Biochemist: The target is a bifunctional nuclease family protein from an Elusimicrobiota bacterium, possibly one domain of it: MKEILVKIYSIASSLTESIIFLDEVDGIRILPIWIGPFEAQSIAIKMSGYVSPRPMTHDLLYRVIRDIGARVTKVLISGISENTYFSKIYISYNDNKTIEIDSRPSDAIALSVRSGSPIYISEDVFEHSQVLAKPISDEEIKTFKEKLKNLTPKDIIGDNPPKKEKEGKDEQETDN

The starting antibody Fv, with heavy (HC) and light (LC) chains each numbered sequentially, is: VH: EVQLQQSGPELVKPGASVKMSCKASGYTFTDYSIHWVKQKPGQGLEWIGYIFPGNGITKYNEKFKGKATLTSDKSSSTAYMELSSLTSEDSAVYYCARSSYLDYWGQGTLVTVSA VL: DIVMTQSPATLSVTPGDRVSLSCRASQSSFLPVHWYRQKSHESPRLLIKYNRALESGIPSRFSGSGSGSDFTLSINSVEPEDVGVYYCQNKYGGKLTFGSGTKLEIK

Co-folded model of the target and the binder:
């Protein structure tokens, strides 16, 4: 399966939902993926250059891999099934031995930004997803970023719509 | 070289059914969707539906539910469309095309429904 | 459902002219548009995907632009071989919708 090199274009967040936008490096496609707000914050903090005084969870995960003598070689968003994206973290150790670790895209990307490893998307993932076109002018980029700030799940509808978070479940648990 | 080769023209009577084929070559058949498109003489393009041969999933334009049936055969790398209960409104050229942005097209199958 | 409206229906030009073909979606969205040309007695051919990406083998005189609900296909200097019908298409909820087409003719 053809693997497409991507980079993080942007992260858009609301109170309960976050979207990461992955940009095809040598092309014009953008893949939006819904991720958890904590994982989105973890990615955004690392990308901002902030160095926390104590390692956060994803910092600790990277340190464990590094300190046992292993290296993250790449991250692959490898599949989509029933509105769920699957990814793999590729780790090399002991002179050219490699393992693949199943992961959520959000955790794999959080590790990628810390390790500097490349992010890939399988071509069939693009085929089965709702794909956006990359803006190219400064004016288009500005308009696109403004629209991203106001996105809701209904603004991105495709073959594999994102899973909705359930809210209000706990608000009905009041004792009487 | 990616190619989609469609079956030859069909002359059929009202009320009959017709089944046409689209044979794919030059790529991994199970990795891409096959879309079907109708074009009446001198008119525009109308999307019928798709099949994804890798898992057999289909989706149809509501206008063609009950009219068109999409199938595929992995072993021959061939997609099929069957049109049922034919009327003169079904007289058209029918194309198959690969993927959702339709990067490769077959040559078309002419269906003529004549009393 | 999204309706794709193309204008003009017919465009008559002289070789060398710069032309622009319009495609308008009934809803503003992030959803991209693809463009096809169909020459007489031939299958449609993909020209531009995702608003502006030129397909391999398509001359550089073709370009695409637009976003939201308004999209344009431009031909910088029309050649006689560019005669045909041009269609825009988008994908929404897994369903494909074509525009009504613009016929390009040479005077």
């Amino acid at each position: 399966m053809k693997e497409i090199l991507v980079k993080i274009y942007s992260i858009a967040s609301s109170l309960t939902e976050s979207i990461i936008f992955l940009d095809e490096v040598d092309g014009i496609r953008i893949l939006p993926i819904w991720i958890g707000p904590f994982e989105a914050q973890s990615i955004a903090i690392k990308m901002s250059g902030y160095v926390s005084p104590r390692p956060m969870t994803h910092d600790l995960l990277y340190r464990v891999i590094r300190d046992i003598g292993a290296r993250v070689t790449k991250v692959l968003i490898s599949g989509i099934s029933e509105n769920t994206y699957f990814s793999k973290i590729y780790i090399s150790y002991n002179d050219n031995k490699t393992i693949e670790i199943d992961s959520r895209p959000s955790d794999a990307i959080a590790l990628s930004v810390r390790s500097g490893s490349p992010i890939y998307i399988s071509e069939d993932v693009f085929e089965h997803s709702q794909v956006l076109a990359k803006p190219i002018s400064d004016e288009e980029i500005k308009t696109f970023k403004e629209k991203l700030k106001n996105l809701t799940p209904k603004d991105i509808i495709g073959d594999n719509p994102p899973k909705k978070e359930k809210e209000g479940k706990d608000e009905q648990e009041t004792d009487n | 070289e990616v190619q989609l080769q469609q079956s030859g023209p069909e002359l059929v009577k009202p009320g009959a059914s017709v089944k046409m084929s689209c044979k794919a070559s030059g790529y991994t058949f199970t990795d891409y969707s096959i879309h079907w498109v109708k074009q009446k003489p001198g008119q525009g393009l109308e999307w019928i539906g798709y099949i994804f041969p890798g898992n057999g999933i289909t989706k149809y334009n509501e206008k063609f539910k009950g009219k068109a049936t999409l199938t595929s055969d992995k072993s021959s790398s061939t997609a099929y469309m069957e049109l049922s209960s034919l009327t003169s409104e079904d007289s058209a050229v029918y194309y198959c095309a690969r993927s959702s942005y339709l990067d490769y097209w077959g040559q078309g199958t002419l269906v003529t429904v004549s009393a | 459902d999204i309706v794709m409206t193309q204008s003009p229906a017919t465009l008559s030009v002289t070789p060398g002219d710069r032309v622009s073909l319009s495609c308008r979606a009934s809803q503003s969205s992030f959803l991209p548009v693809h463009w096809y040309r169909q020459k007489s007695h031939e299958s449609p051919r993909l020209l531009i995907k995702y608003n502006r990406a030129l397909e391999s083998g398509i001359p550089s005189r073709f370009s695409g632009s637009g976003s939201g609900s308004d999209f344009t296909l431009s031909i910088n200097s029309v050649e006689p071989e560019d005669v045909g019908v041009y269609y825009c298409q988008n994908k929404y909820g897994g369903k494909l919708t074509f525009g009504s087409g613009t016929k390009l003719e040479i005077k």

All structures and binding effects here are computed, not measured.

True or false: LC F30W, Y50S and R52E together weaken predicted binding.

Structural biologist: True, greatly. In the starting design, LC Phe30 in CDR-L1 rests against target Leu132, Phe144, Lys147 and Leu151. In CDR-L2, LC Tyr50 meets target Ile28, Arg29 and Val131, while LC Arg52 hydrogen-bonds to the target's Lys134 backbone. The variant has no reliable pose, so I cannot single out a cause.

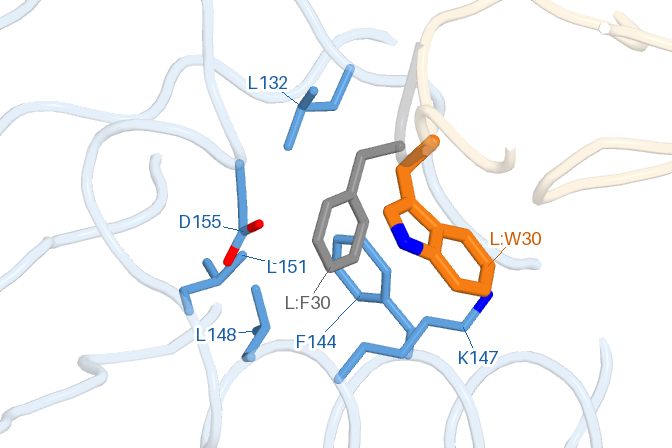
LC F30W overlaid on the earlier pose near target Leu132, Phe144 and Leu151, with the old side chain gray, the new orange and target residues blue. Throughout, dashed lines are the polar contacts of just the one model drawn; a bond that most other predictions lack is treated as absent in the text.

Biochemist: Classify HC Y32M and F52S with LC Y50W: enhancing, neutral or detrimental?

Structural biologist: Strongly detrimental, by prediction. HC Tyr32 in CDR-H1 only grazes the target, but HC Phe52 in CDR-H2 lies against target His128. Losing that ring or enlarging LC Tyr50 might spoil the fit, though the new pose is too uncertain to tell.

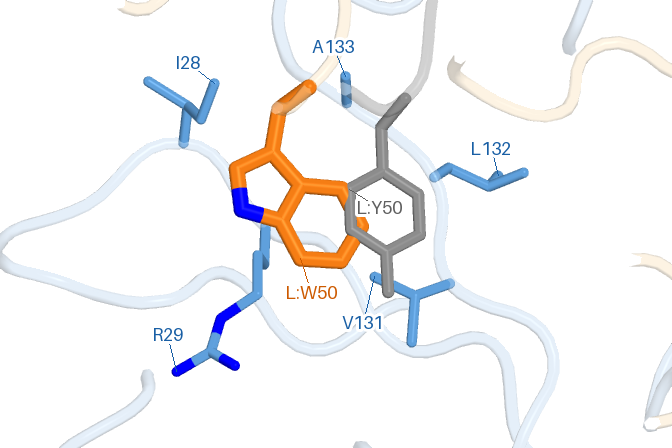
LC Y50W near target Ile28, Arg29 and Val131.

Biochemist: What would you expect from LC Y50R alone?

Structural biologist: Much weaker predicted binding, with no dependable pose. Arginine gives up the ring that covers target Ile28 and Val131 and could put positive charge beside target Arg29. Both may hurt.

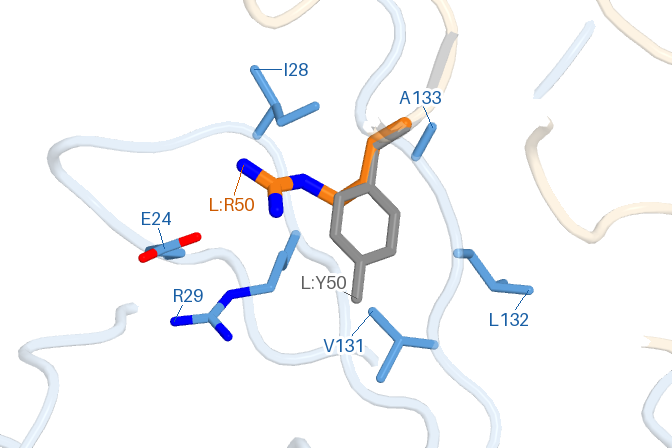
LC Y50R overlaid on the earlier pose near target Ile28, Arg29 and Val131.

Biochemist: For HC Y32W and F52Y with LC R52Y, which way does binding move?

Structural biologist: Downward, in the prediction. Both HC rings grow, and a ring replaces the flexible LC Arg52 beside target Lys134, Pro135 and Ile136. The pose is unresolved, so contacts cannot explain the drop. The starting design remains the running best.

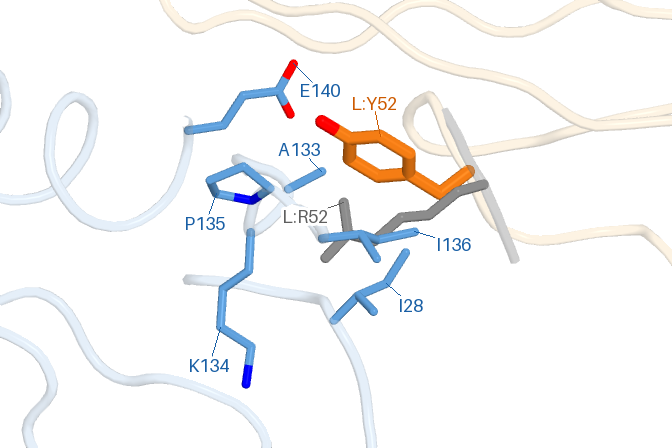
LC R52Y near target Lys134, Pro135 and Ile136.

Biochemist: Is LC G94Y worth it?

Structural biologist: Probably; a gain is predicted. LC Gly94 in CDR-L3 only brushes target Asp159, whereas tyrosine settles against target His128 in a shifted pose. HC Lys59 also reaches that histidine, and HC Ser33 and His35 gain contacts with target Glu127. The added ring seems to support a better seating on this helix. This becomes the running best.

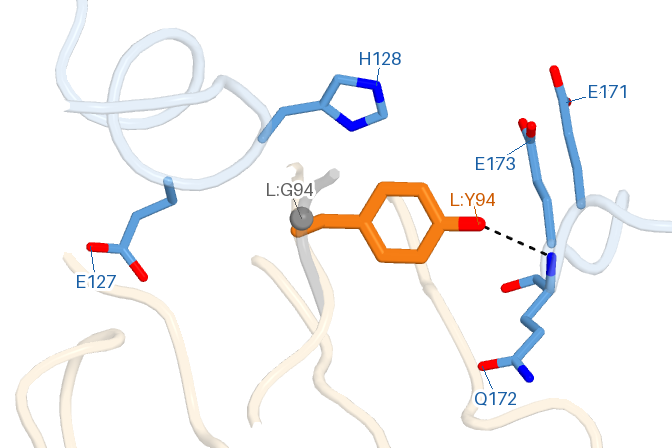
LC G94Y near target Glu127 and His128, with the old binder overlaid on the new pose.

Biochemist: Could LC L31V with Y92K weaken the interaction?

Structural biologist: Unlikely; predicted binding strengthens. The shorter valine in CDR-L1 loosens contact with target Gln130. In CDR-L3, LC Tyr92 skims target Gln130 and Asp155, and lysine skims only Gln130. These contacts do not explain the gain, and neither edit is isolated. Both join the running best.

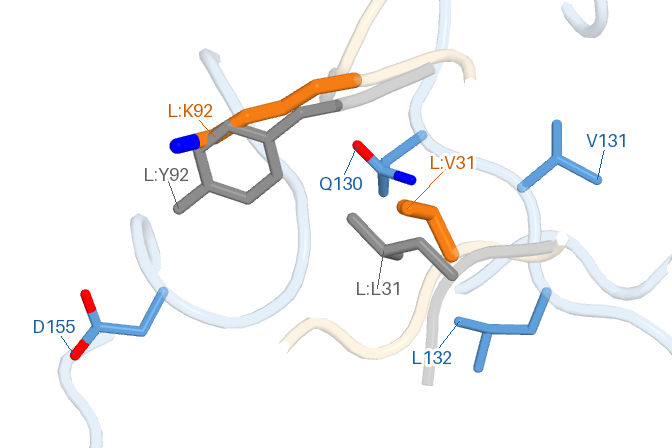
LC Y92K and L31V near target Gln130, Leu132 and Asp155.

Biochemist: True or false: LC S28E, Y50W and R52W weaken predicted binding.

Structural biologist: True, by a wide margin. In the running best, the LC Ser28 backbone in CDR-L1 hydrogen-bonds to target Lys147, and LC Tyr50 and Arg52 engage target Ile28 and Lys134, respectively. Two tryptophans might crowd that surface, but no credible pose emerges to show it.

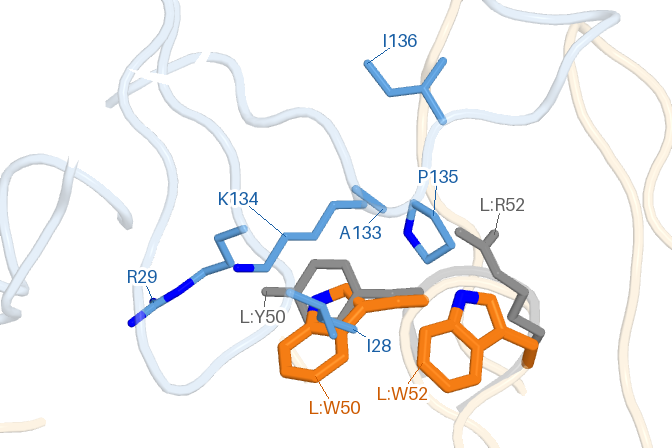
LC Y50W and R52W overlaid on the earlier pose near target Ile28, Arg29 and Lys134.

Biochemist: How would you classify HC S100Y with LC R52Y and G93L?

Structural biologist: Neutral, as modelled. HC Tyr100 in CDR-H3 keeps serine's backbone bond to target Glu127, leans on target Phe126 and hydrogen-bonds to target Arg29. LC Leu93 keeps glycine's backbone bond to target Gln130 and adds contact with target Ser129 and Ile157. However, LC Tyr52 loses the bond to target Lys134, and LC Phe30 leaves target Phe144. Gains and losses may cancel, and the running best stays.

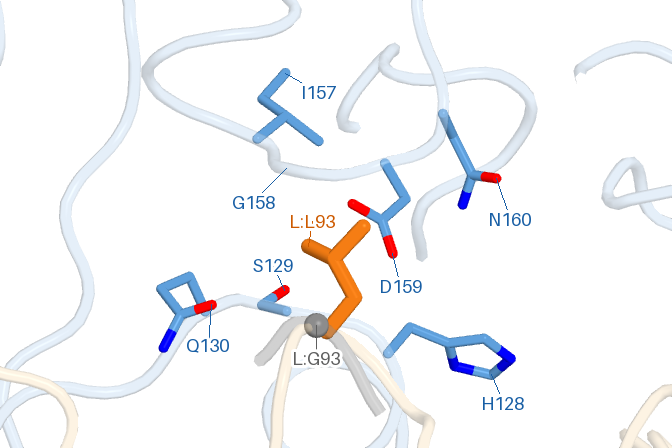
LC G93L near target Ser129, Gln130 and Ile157.

Biochemist: What should HC F52Y with LC F30Y do?

Structural biologist: Probably weaken binding, the prediction says. Each ring gains a hydroxyl. HC Phe52 now touches target Met1, Glu123, Asp124 and Glu127, but tyrosine keeps only Met1 and Asp124. LC Tyr30 trades target Thr143 and Phe144 for Leu151, retaining Lys147. Either change could contribute.

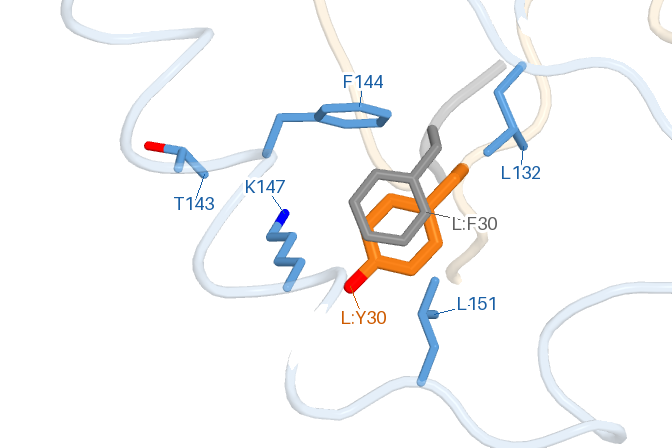
LC F30Y near target Phe144, Lys147 and Leu151.

Biochemist: Which direction for HC F52Y and S100N with LC Y94H?

Structural biologist: Steeply downward, as computed. HC Asn100 still hydrogen-bonds to target Glu127, and HC Tyr52 trades target Glu123 for His128. But the smaller LC His94 lets go of that histidine, and the HC Ser33, His35 and Lys59 contacts gained with LC Tyr94 vanish. Losing this network plausibly matters.

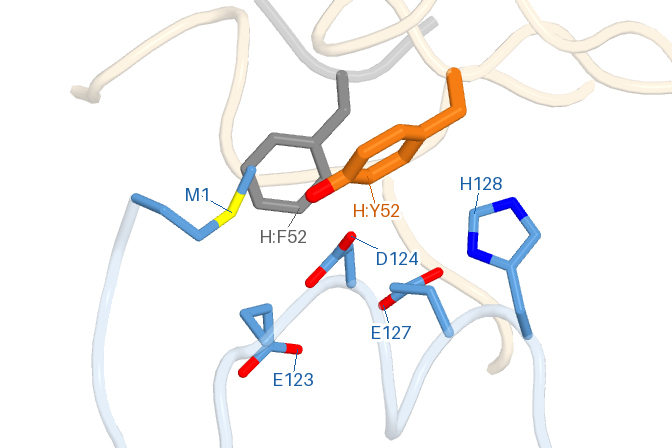
HC F52Y near target Asp124, Glu127 and His128.

Biochemist: Is HC F52Y with LC F30L and Y94G worthwhile?

Structural biologist: Probably not; predicted binding falls sharply. The pose shifts, LC Gly94 leaves target His128, and HC Tyr52 touches only that residue. LC Leu30 fits among target Leu132, Phe144, Lys147 and Leu151, but HC Asp31 and Tyr32 lose target Lys2. The reduced heavy-chain contact may account for the fall.

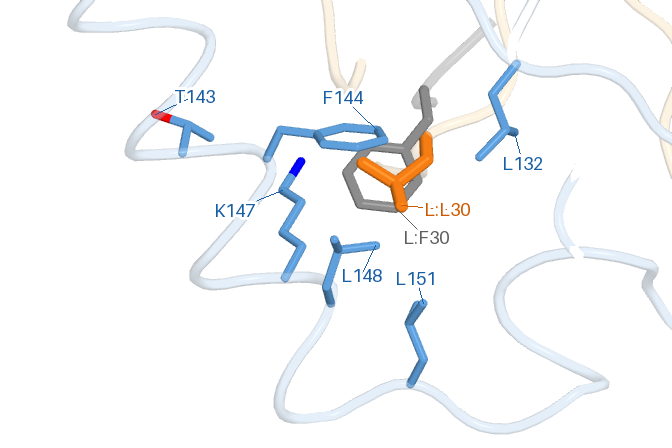
LC F30L near target Leu132, Phe144 and Leu151.

Biochemist: Could HC F52Y alone weaken the interaction?

Structural biologist: Yes, it is predicted to. Tyrosine again loses target Glu123 and Glu127, and LC Phe30 slips off target Phe144. The hydroxyl forms no hydrogen bond with the target, so I infer that it adds bulk and polarity without compensation.

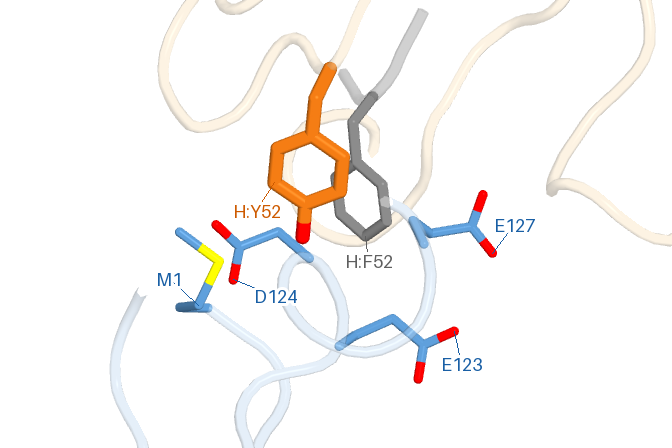
HC F52Y near target Met1, Glu123, Asp124 and Glu127.

Biochemist: True or false: LC K91G weakens predicted binding.

Structural biologist: True, severely. LC Lys91 in CDR-L3 hydrogen-bonds to the backbones of target Phe126, Glu127 and Ser129, and its own backbone bonds to target Gln130. Glycine holds none of these, and HC contacts with target Glu127 and His128 go too. Lysine's amine suits the exposed carbonyls at a helix end and probably anchors this region.

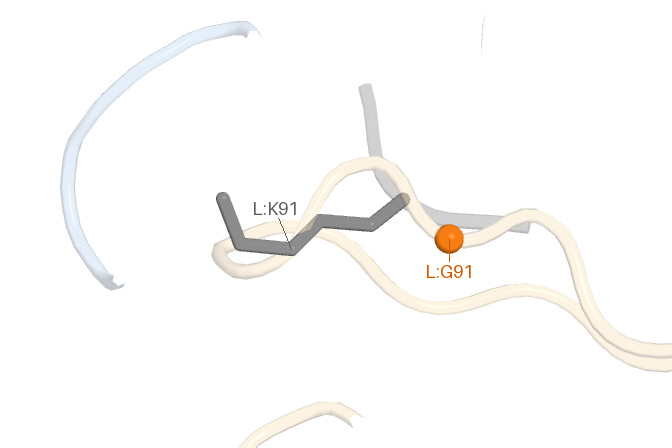
LC K91G with the old binder overlaid on the new pose and no target residue close enough to draw.

Biochemist: Classify HC S33D with LC F30Y and Y94G.

Structural biologist: Enhancing, by prediction. HC Ser33 in CDR-H1 hydrogen-bonds to target Glu127; in a shifted pose, aspartate bonds to target His128 instead, despite sitting near the like charges of target Glu127 and Asp159. LC Gly94 gives up that histidine but bonds through its backbone to target Asp159, which HC Tyr50 also engages. LC Tyr30 rests on target Lys147 and Leu151. The new bonds may outweigh the repulsion and lost contacts with target Lys2, though no edit earns separate credit. All three enter the running best.

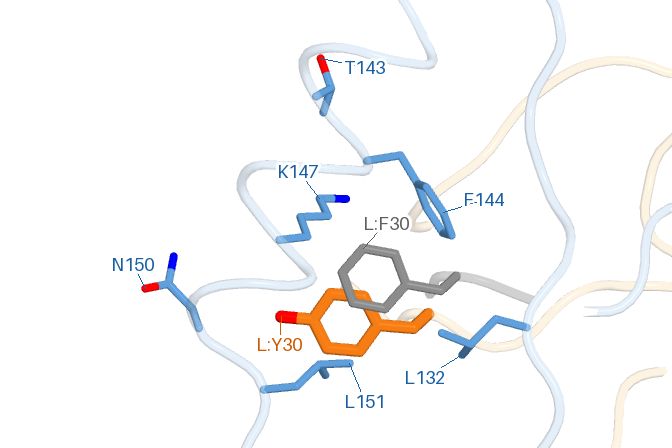
LC F30Y near target Lys147, Asn150 and Leu151.

Biochemist: What do you expect from HC F52Y and Y101S with LC Y30F?

Structural biologist: Weaker predicted binding. HC Tyr52 keeps target Asp124 and His128, while HC Ser101 in CDR-H3 loses tyrosine's faint contact with target Glu123 and Glu127. LC Phe30 moves from target Lys147 and Leu151 to Thr143 and Phe144, and LC Arg52 loses target Ile136. New hydrogen bonds appear elsewhere, so the contacts give no clear cause.

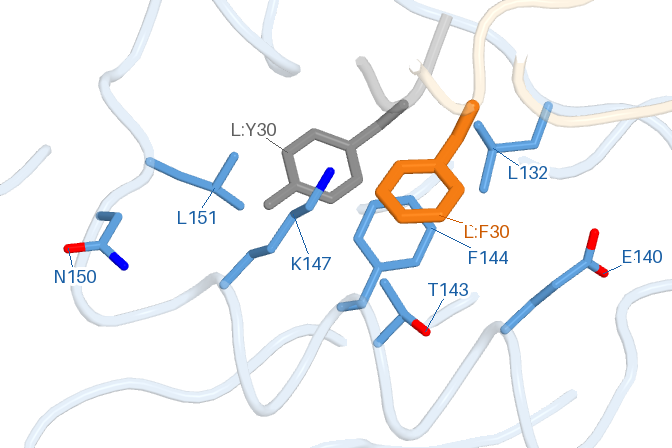
LC Y30F near target Thr143, Phe144, Lys147 and Leu151.

Biochemist: Which design is best overall?

Structural biologist: The one with HC S33D and LC F30Y, L31V and Y92K, with LC Gly94 restored. It has a confidently modelled interface and far better predicted binding than the start: VH: EVQLQQSGPELVKPGASVKMSCKASGYTFTDYDIHWVKQKPGQGLEWIGYIFPGNGITKYNEKFKGKATLTSDKSSSTAYMELSSLTSEDSAVYYCARSSYLDYWGQGTLVTVSA VL: DIVMTQSPATLSVTPGDRVSLSCRASQSSYVPVHWYRQKSHESPRLLIKYNRALESGIPSRFSGSGSGSDFTLSINSVEPEDVGVYYCQNKKGGKLTFGSGTKLEIK

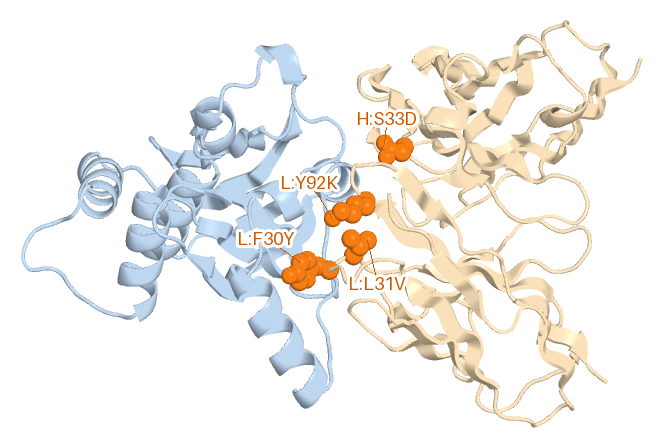
The final complex, with the target pale blue, the binder pale orange and side chains differing from the start as orange spheres.

Biochemist: What does this target want from a binder?

Structural biologist: The predictions favor LC Lys91 reaching the target backbone around Glu127, supported by backbone bonds from HC Ser100 to target Glu127 and LC Gly93 to target Gln130. They favor phenylalanine at HC 52 beside target Asp124 and His128, tyrosine at LC 50 over target Ile28, Arg29 and Val131, and a ring at LC 30 against target Lys147 and Leu151. LC Arg52 supplies a bond to target Lys134, although one design loses it without a net cost.

LC 94 depends on context: tyrosine helps alongside HC Ser33, while glycine works with HC Asp33 and LC Tyr30. The clearest edits to avoid are LC Y50R, LC K91G and HC F52Y, each predicted to weaken binding on its own.